# Antibody Fv designs against a Staphylococcus XRE family transcriptional regulator

Target sequence: MNGINDVKKTLQLLLESDITSYQIEKETRVSRAKIGRLRNGKNKIEDLTLDTAEKLYNYQKELEKDESKD

Starting Fv, numbered sequentially along each chain: VH: EVQLVESGGGLVQPGGSLRLSCAASGFTISKYAIHWVRQAPGKGLEWVAVVSSDGSETNYADSVKGRFTISADTSKNTAYLQMNSLRAEDTAVYYCSRSRVHSRVRLDYWGQGTLVTVSS VL: DIQMTQSPSSLSASVGDRVTITCRASQDIENALAWYQQKPGKAPKLLIYSASKLQSGVPSRFSGSRSGTDFTLTISSLQPEDFATYYCQQFNAEPFSVTFGQGTKVEIK

The two are predicted to dock like this:
């Protein structure tokens, strides 16, 4: 599995999650409007800046790490 | 195994008070939010209140604001619901349940419930 | 507060039937919706979270889907143990809101 596919899968898990766009914005500083457009299919993951993708990726990885501790 | 056990229900007159307990075992409440959900006889589920693991975040249904107080004691691995100024419409089975703090639509474990009856 | 309109309030079905239950949110709640099953005298049991994710231990005949603010629970082939009442539940962070649908009772035909 290449690194680009891992980033896409990780971001897709966050977008499909029940974490609200408000909470994602609070934790990542990525605007809730941008999250909404990704969730509604108006924008593609592939069109994100690396900075935005990294913020969302890191947040999802933190959530996965926290859950695995239980 | 993960368990939640409610206690403290009973018969009380209108205007009275009760304190419910939700004792957790098989996990520490420190990483969870603890919810109270009630169900009046023959009726549907009604969310009541939530407390975050450290007690710093609480929220209440409008129907109980000002009358009920939710709290958590991590040293006892237990959450509480203090119910004051009780009314007949508060009559219900009270369940406690847990969620992750960031995922409040995954109430994955529930207690057996404790009955509160408010009647003259 | 966010209203959840659940339909139907009850239905009668036979073993093997495909059963569909819907919830509509009064505003956008994204993927923050869960489905629960409750049998008489028992606590609710989580079936589906995040609109479409199957909880561990729940049979694959249960599925959830979302179209905008419309959410659907489907039982592909109803089994005798599935006669119960089903509830949807939403969460919203701002404004803070947690509400359940009024429930759908699935009865034996």
């Amino acid at each position: 599995m290449n690194g680009i596919n891992d980033v896409k899968k990780t971001l897709q898990l966050l977008l499909e999650s029940d974490i609200t766009s408000y909470q994602i914005e609070k934790e990542t500083r990525v605007s809730r409007a941008k999250i909404g457009r990704l969730r509604n299919g108006k924008n593609k993951i592939e069109d994100l800046t690396l900075d935005t993708a990294e913020k969302l990726y890191n947040y999802q990885k933190e959530l996965e790490k926290d859950e695995s501790k239980d | 195994e993960v368990q939640l056990v409610e206690s403290g229900g009973g018969l009380v007159q209108p205007g009275g008070s009760l304190r419910l307990s939700c004792a957790a075992s098989g996990f520490t409440i420190s990483k969870y939010a603890i919810h109270w959900v009630r169900q009046a006889p023959g009726k549907g589920l009604e969310w009541v209140a939530v407390v975050s693991s450290d007690g710093s975040e609480t929220n209440y249904a409008d129907s109980v604001k000002g009358r009920f107080t939710i709290s958590a004691d991590t040293s006892k691995n237990t959450a509480y619901l203090q119910m004051n100024s009780l009314r007949a419409e508060d009559t219900a089975v009270y369940y406690c349940s847990r969620s992750r703090v960031h995922s409040r639509v995954r109430l994955d474990y529930w207690g057996q419930g404790t009955l509160v009856t408010v009647s003259s | 507060d966010i209203q959840m309109t659940q339909s139907p309030s009850s239905l009668s079905a036979s073993v093997g039937d495909r059963v569909t239950i819907t919830c509509r949110a009064s505003q956008d709640i994204e993927n923050a919706l869960a489905w629960y099953q409750q049998k008489p005298g028992k606590a609710p049991k989580l079936l589906i979270y995040s609109a479409s994710k199957l909880q561990s231990g729940v049979p694959s005949r249960f599925s959830g889907s979302r179209s905008g603010t419309d959410f659907t629970l489907t039982i592909s082939s109803l089994q005798p143990e599935d006669f119960a009442t089903y509830y949807c539940q939403q969460f919203n962070a701002e404004p803070f809101s947690v509400t359940f649908g009024q429930g759908t009772k699935v009865e034996i035909k």

All structures and binding effects described here were predicted by computation, and none was measured in a laboratory.

## CDR-H3 and the light-chain loops

Edited by heavy H102R + light E30S, the binder was predicted to bind far less strongly than the starting design, the current lead. Heavy His102 in CDR-H3 had rested against target Ile19 and Leu63. Light Glu30 in CDR-L1 had lain against target Thr20 and Ser21, hydrogen-bonded to Ser21 and formed a salt bridge with Arg39. The variant could not be placed reliably, so its contacts were unknown, but serine lacks glutamate's reach and charge, and arginine may have suited the hydrophobic patch poorly.

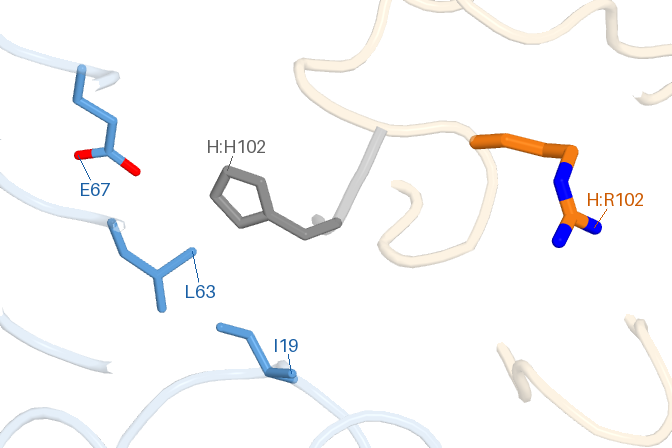
Heavy H102R overlaid on the earlier pose, with the old side chain gray, the new one orange and target Ile19, Leu63 and Glu67 blue. Here and below, any dashes link polar atoms that lie close in one sampled model; a bond that most other predictions lack is treated as absent in the text.

In predicted binding, the heavy R100H + light S50H variant was impaired. Heavy Arg100 had formed a salt bridge with target Asp70, while light Ser50 in CDR-L2 had hydrogen-bonded to the side chain and backbone of target Asp18. No dependable pose emerged. Histidine, mostly uncharged, was probably a weak substitute for arginine and a bulky one for serine.

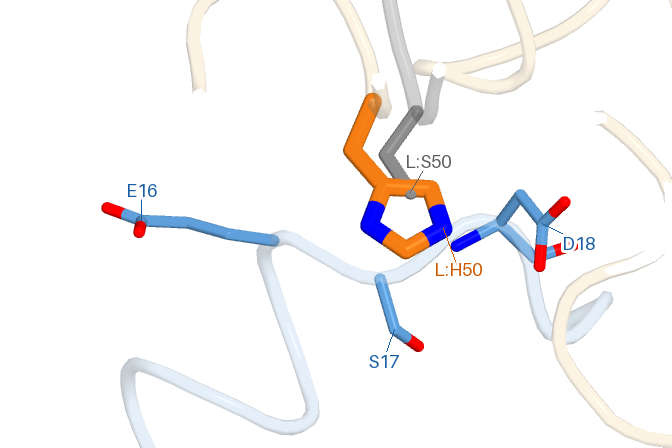
Light S50H beside target Glu16, Ser17 and Asp18.

The heavy R100L + light N31H + light A32S change hurt predicted binding. Leucine could not keep the salt bridge to target Asp70. Light Asn31 had hydrogen-bonded to the backbone of target Leu15, Glu16 and Ser17, and light Ala32 had only grazed Asp18. With the new pose uncertain, the lost charge was a plausible but unproven cause.

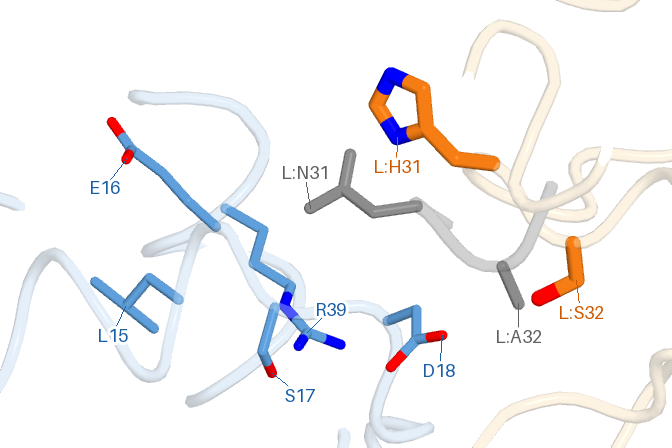
Light N31H + A32S near target Leu15, Glu16, Ser17, Asp18 and Arg39.

Heavy K31H + heavy V105I + light S50E, compared with the current lead, was predicted to reduce affinity sharply. Heavy Lys31 had brushed target Asp70, and heavy Val105 had leaned on Asp18. The complex was not modelled with confidence, but glutamate at light 50 would have set a negative charge beside target Asp18, probably trading serine's hydrogen bonds for repulsion.

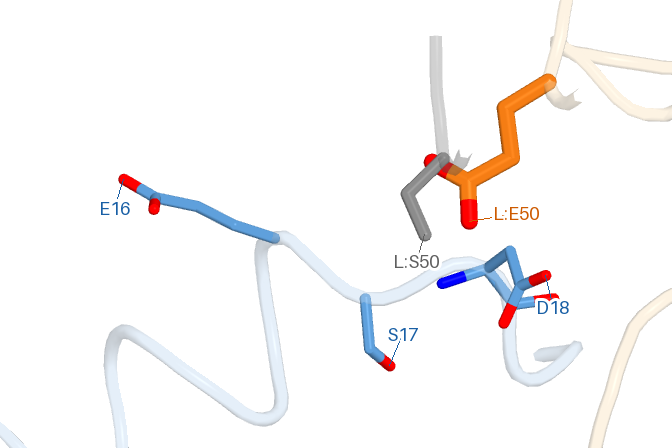
Light S50E beside target Glu16, Ser17 and Asp18.

Binding was modelled for heavy H102M + light E30Q + light A32N, which hurt it badly. Methionine might have suited target Ile19 and Leu63, but glutamine at light 30 lacked the charge for the Arg39 salt bridge, and asparagine at light 32 added bulk near Asp18. No reliable pose was available to show which mattered.

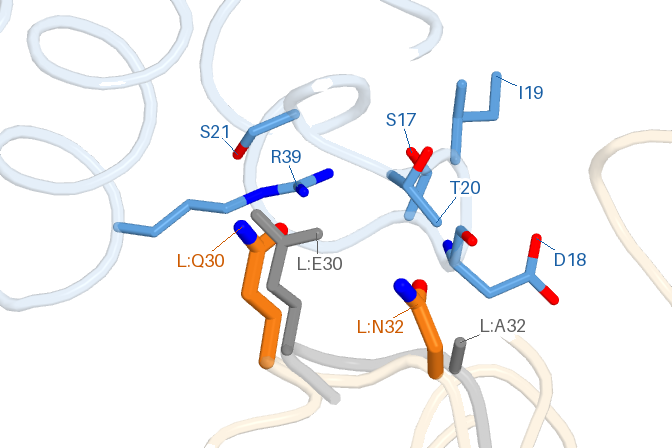
Light E30Q + A32N overlaid on the earlier pose, with target Ser17 through Ser21 and Arg39.

## CDR-L3 and the interface rim

With heavy S103D + light F91Y, the binder was expected to hold the target less strongly. Heavy Ser103 had hydrogen-bonded to target Asp18, and light Phe91 in CDR-L3 had sat against Thr20. The variant's placement was doubtful. Aspartate may have been repelled by its acidic neighbour, and tyrosine's hydroxyl may have lacked room or a partner.

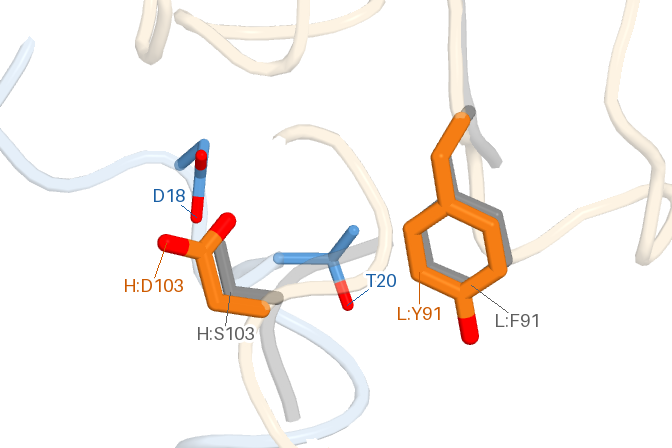
Light F91Y + heavy S103D overlaid on the earlier pose, with target Asp18 and Thr20.

For light E30I + A32N + E94F, computed binding was severely impaired. Isoleucine could supply neither the side-chain hydrogen bonding to target Ser21 nor the salt bridge to Arg39. Light 32 again grew beside target Asp18, and phenylalanine replaced a glutamate that had rested on target Tyr22. Aromatic stacking was conceivable there, but no trustworthy pose supported it.

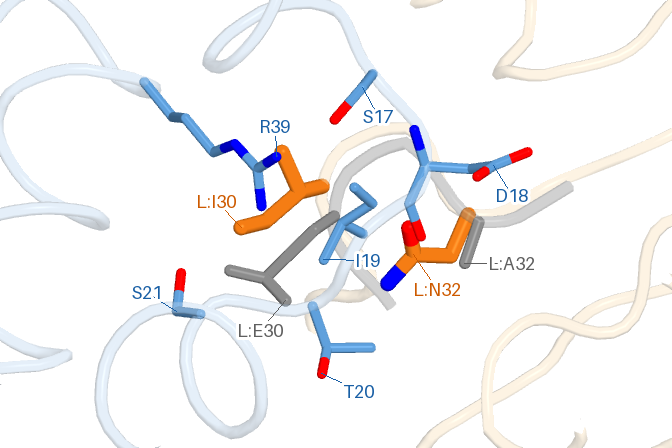
Light E30I + A32N overlaid on the earlier pose, with target Ser17 through Ser21 and Arg39.

The heavy Y32I + light A32P + light K53M change was predicted to hurt binding. All three original residues had been marginal: heavy Tyr32 near target Asp70, light Ala32 near Asp18, and light Lys53 near Leu13, Glu16 and Ser17. These contacts explained little, and the pose was unresolved. Proline may have distorted CDR-L1, while methionine removed a positive charge near an acidic surface.

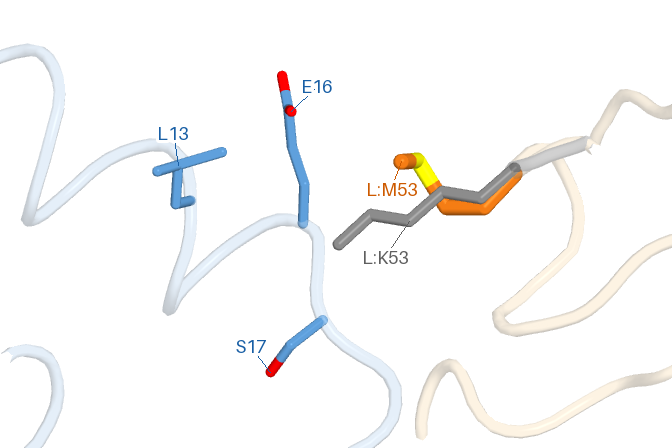
Light K53M overlaid on the earlier pose, with target Leu13, Glu16 and Ser17.

Light Y49K + E94F, relative to the current lead, lowered predicted affinity. Light Tyr49, a framework residue, had just reached target Asp18, and light Glu94 had contacted Tyr22. Lysine near an aspartate and phenylalanine near a tyrosine both looked chemically reasonable. The old contacts did not explain the loss, and new ones could not be assigned.

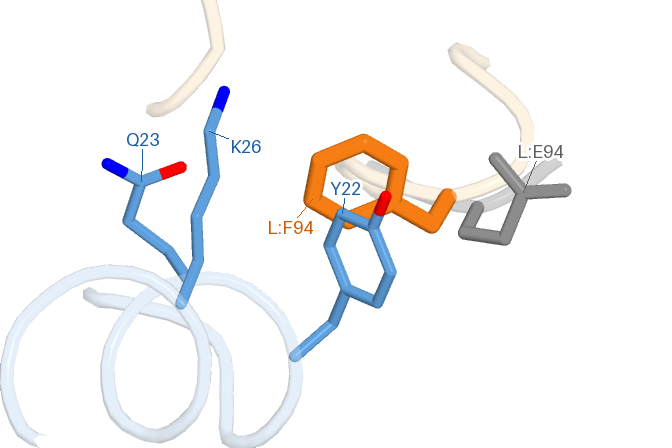
Light E94F overlaid on the earlier pose, with target Tyr22, Gln23 and Lys26.

## Light positions 31 and 50

Binding was computed for heavy R100S + light N31S, which weakened it. Serine at heavy 100 could not form a salt bridge with target Asp70, and serine at light 31 was perhaps too short to reach the target backbone from Leu15 to Ser17. The binding geometry remained uncertain.

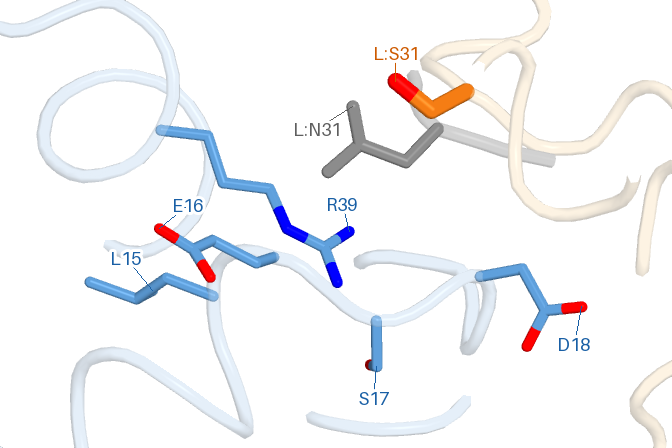
Light N31S near target Leu15, Glu16, Ser17, Asp18 and Arg39.

Once edited by light S50F + E94L, the binder was predicted to bind less strongly. Phenylalanine had no hydroxyl to offer target Asp18 and may have crowded its loop, while leucine replaced the glutamate against target Tyr22. The model settled on no clear pose. Basic, acidic and hydrophobic replacements for light Ser50 had now all appeared in weaker designs, which suggested that size mattered.

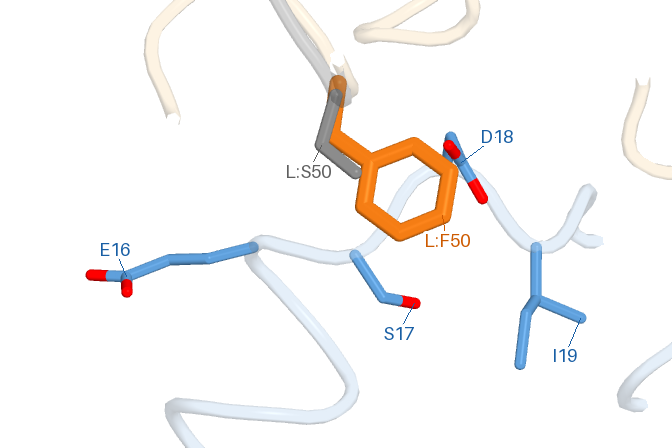
Light S50F overlaid on the earlier pose, with target Glu16 through Ile19.

In modelled binding, the heavy S103P + light N31Y variant was essentially unchanged. Heavy Pro103 exchanged serine's hydrogen bond to target Asp18 for contact with Ile19 and Gln23. Light Tyr31 gave up asparagine's backbone hydrogen bonds and lay against target Arg39. Elsewhere, heavy Arg104 met target Glu67 and light Lys53 hydrogen-bonded to the Glu16 backbone, but light Ser50 lost its bond to the Asp18 side chain. Gains and losses apparently balanced, and the starting design remained the current lead.

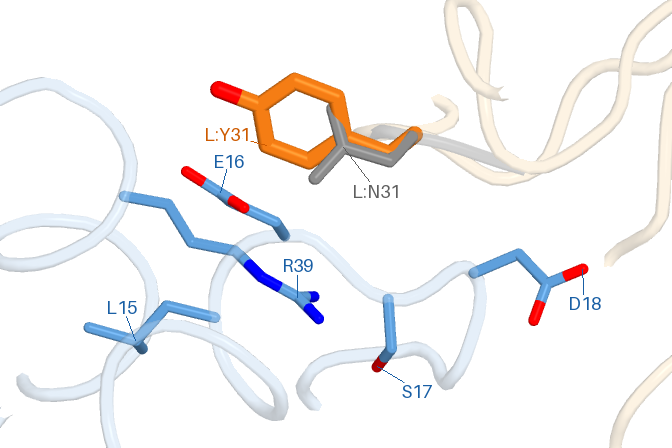
Light N31Y near target Leu15, Glu16, Ser17, Asp18 and Arg39.

The heavy V101D + light N31Y change greatly helped predicted binding, and this design became the current lead. Light Tyr31 replaced the backbone hydrogen bonds with contacts to target Glu16 and Arg39, whose long side chains offer an aromatic ring a broad surface. Heavy 101 had no lasting target contact as either valine or aspartate, so any effect was probably indirect, perhaps through the shape of the arginine-rich CDR-H3. Tyrosine had also been present in the previous, neutral design, so neither edit could be credited alone.

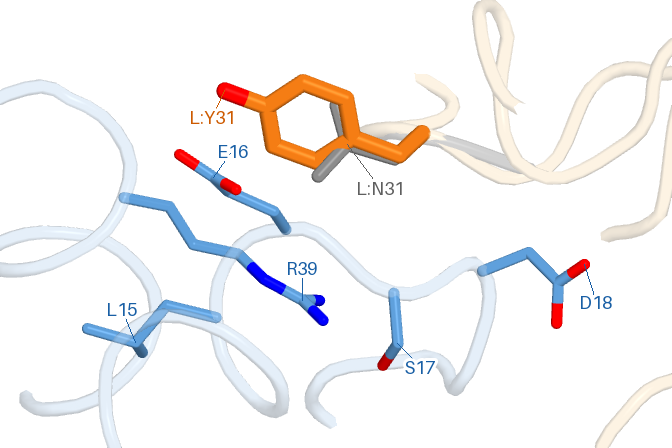
Light N31Y with target Leu15, Glu16, Ser17, Asp18 and Arg39.

Heavy R100S + light Y31T, compared with this new lead, was predicted to reduce affinity steeply. Heavy Arg100 had by now been forming salt bridges with both target Asp66 and Asp70, which serine could not do. Threonine was probably too small to span target Glu16 and Arg39 as light Tyr31 had. The variant yielded no credible pose.

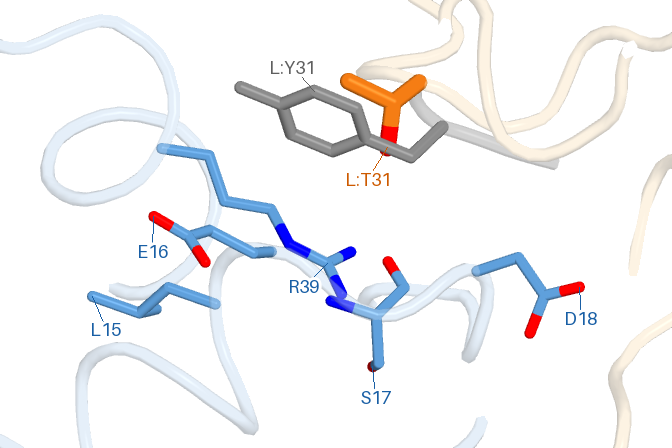
Light Y31T near target Leu15, Glu16, Ser17, Asp18 and Arg39.

Binding was predicted for light Y31R + A32G + S50T, which hurt it greatly. Arginine replaced the ring next to target Arg39, risking repulsion, and glycine near Asp18 may have loosened CDR-L1. Light Ser50 had fitted against target Ser17 and Asp18, hydrogen-bonding to the latter, where even threonine's extra methyl may have been awkward. The pose was too uncertain to confirm any of this.

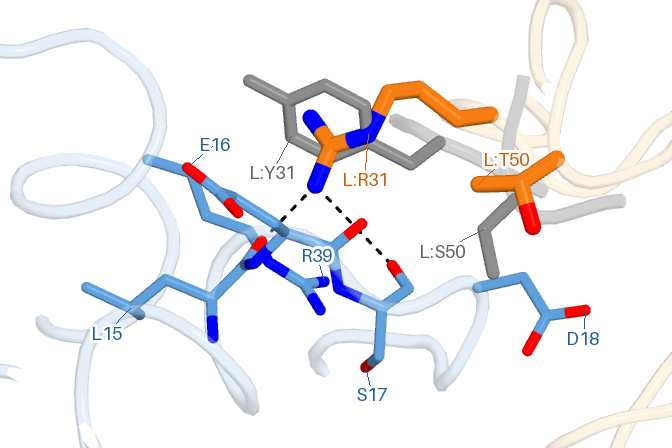
Light Y31R + S50T near target Leu15, Glu16, Ser17, Asp18 and Arg39.

## The heavy chain and the target's C-terminal end

Edited by heavy Y32R + S52N + L107F, the binder was predicted to bind more strongly, and it became the current lead. Heavy Tyr32 in CDR-H1 had hydrogen-bonded to target Asp70, whereas arginine formed salt bridges with Asp66 and Asp70. Heavy Phe27 gained contact with target Asp70, and heavy Arg98 and Arg100 gained hydrogen bonds to the backbone of Asp70 and Lys69, respectively. Heavy His102 left target Ile19 and Leu63, and heavy Ser103 let go of Asp18. Heavy 52 and 107 made no persistent target contact before or after, so charge pairing by Arg32 was the likeliest explanation, though it was not isolated.

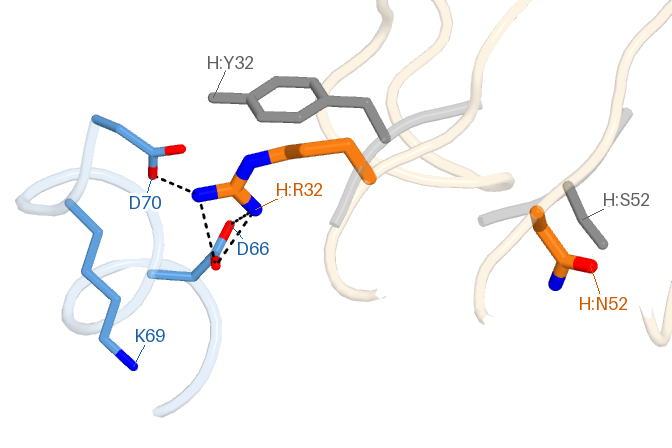
Heavy Y32R + S52N with target Asp66, Lys69 and Asp70.

Computed binding for the heavy R98N + heavy R104H + light A93F variant was heavily impaired. Heavy Arg98 had held target Asp70 by a salt bridge and a backbone hydrogen bond. Heavy Arg104 had lain along target Ile19 and Leu63, bonding to the Leu63 backbone and pairing with Asp66 and Glu67. Both replacements sacrificed length and charge. Phenylalanine may also have overfilled light Ala93's place against target Thr20, Tyr22 and Gln23, although no firm pose was obtained.

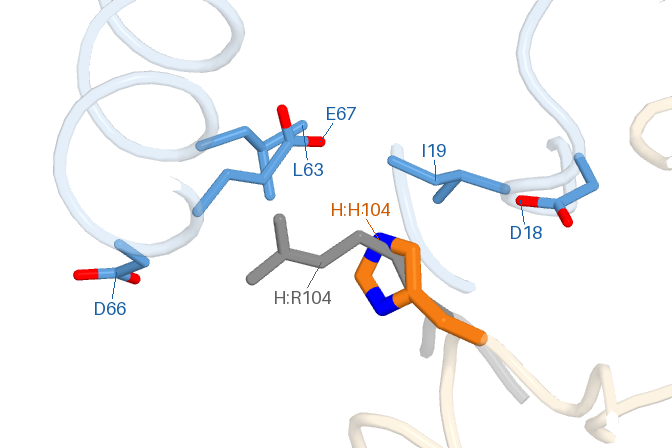
Heavy R104H near target Asp18, Ile19, Leu63, Asp66 and Glu67.

The heavy R32Y + S103V + V105F change hurt predicted binding severely. Heavy Tyr32 traded the salt bridges for its former hydrogen bond to target Asp70, and the contacts recently gained by heavy Phe27, Arg98 and Arg100 disappeared. Heavy Val103 still touched target Gln23 but lacked serine's hydrogen bond to it, and heavy Phe105 lost valine's faint contact with Asp18. Heavy Asp101 also came near the like-charged target Asp66. The pattern supported a role for Arg32 without separating it from the other edits.

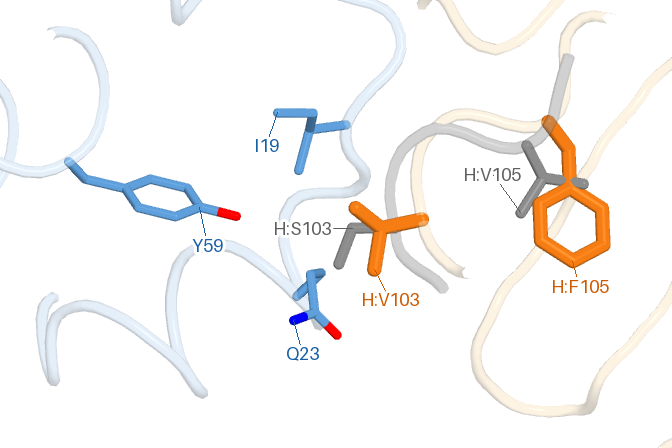
Heavy S103V + V105F with target Ile19, Gln23 and Tyr59.

## The resulting complex

The best design carried heavy Y32R + S52N + V101D + L107F and light N31Y. It was predicted to bind far better than the starting design, with a confidently modelled interface.

Final sequence: VH: EVQLVESGGGLVQPGGSLRLSCAASGFTISKRAIHWVRQAPGKGLEWVAVVNSDGSETNYADSVKGRFTISADTSKNTAYLQMNSLRAEDTAVYYCSRSRDHSRVRFDYWGQGTLVTVSS VL: DIQMTQSPSSLSASVGDRVTITCRASQDIEYALAWYQQKPGKAPKLLIYSASKLQSGVPSRFSGSRSGTDFTLTISSLQPEDFATYYCQQFNAEPFSVTFGQGTKVEIK

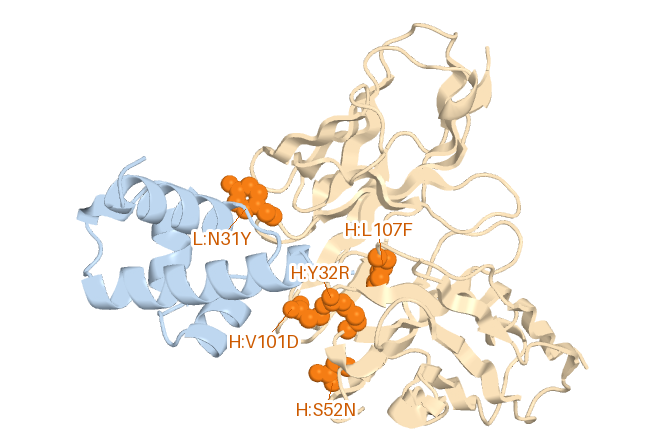
The whole final complex, with the target pale blue, the binder pale orange and the side chains that differ from the start as orange spheres.

## What this target wants from a binder

The predictions favored long, positively charged side chains around the target's acidic C-terminal end. Heavy Arg32, Arg98, Arg100 and Arg104 together engaged target Asp66, Glu67 and Asp70, and heavy Arg106 linked Glu67 with Asp18. Heavy Phe27 added contact with target Asp70, and heavy Ser103 offered a hydroxyl to Gln23.

On the light chain, they favored acidic Glu30 for target Ser21 and Arg39, aromatic Tyr31 across Glu16 and Arg39 (alongside heavy Asp101), and small, polar Ser50 against Ser17 and Asp18. Light Phe91, compact Ala93 and Glu94 covered target Thr20, Tyr22 and Gln23.

They disfavored removing the interface arginines, neutralizing light Glu30, enlarging light Ser50, replacing light Ala32, making light 94 hydrophobic and placing acids beside target Asp18. Every design combined several edits, so these preferences were inferred from recurring patterns and modelled contacts rather than established one residue at a time.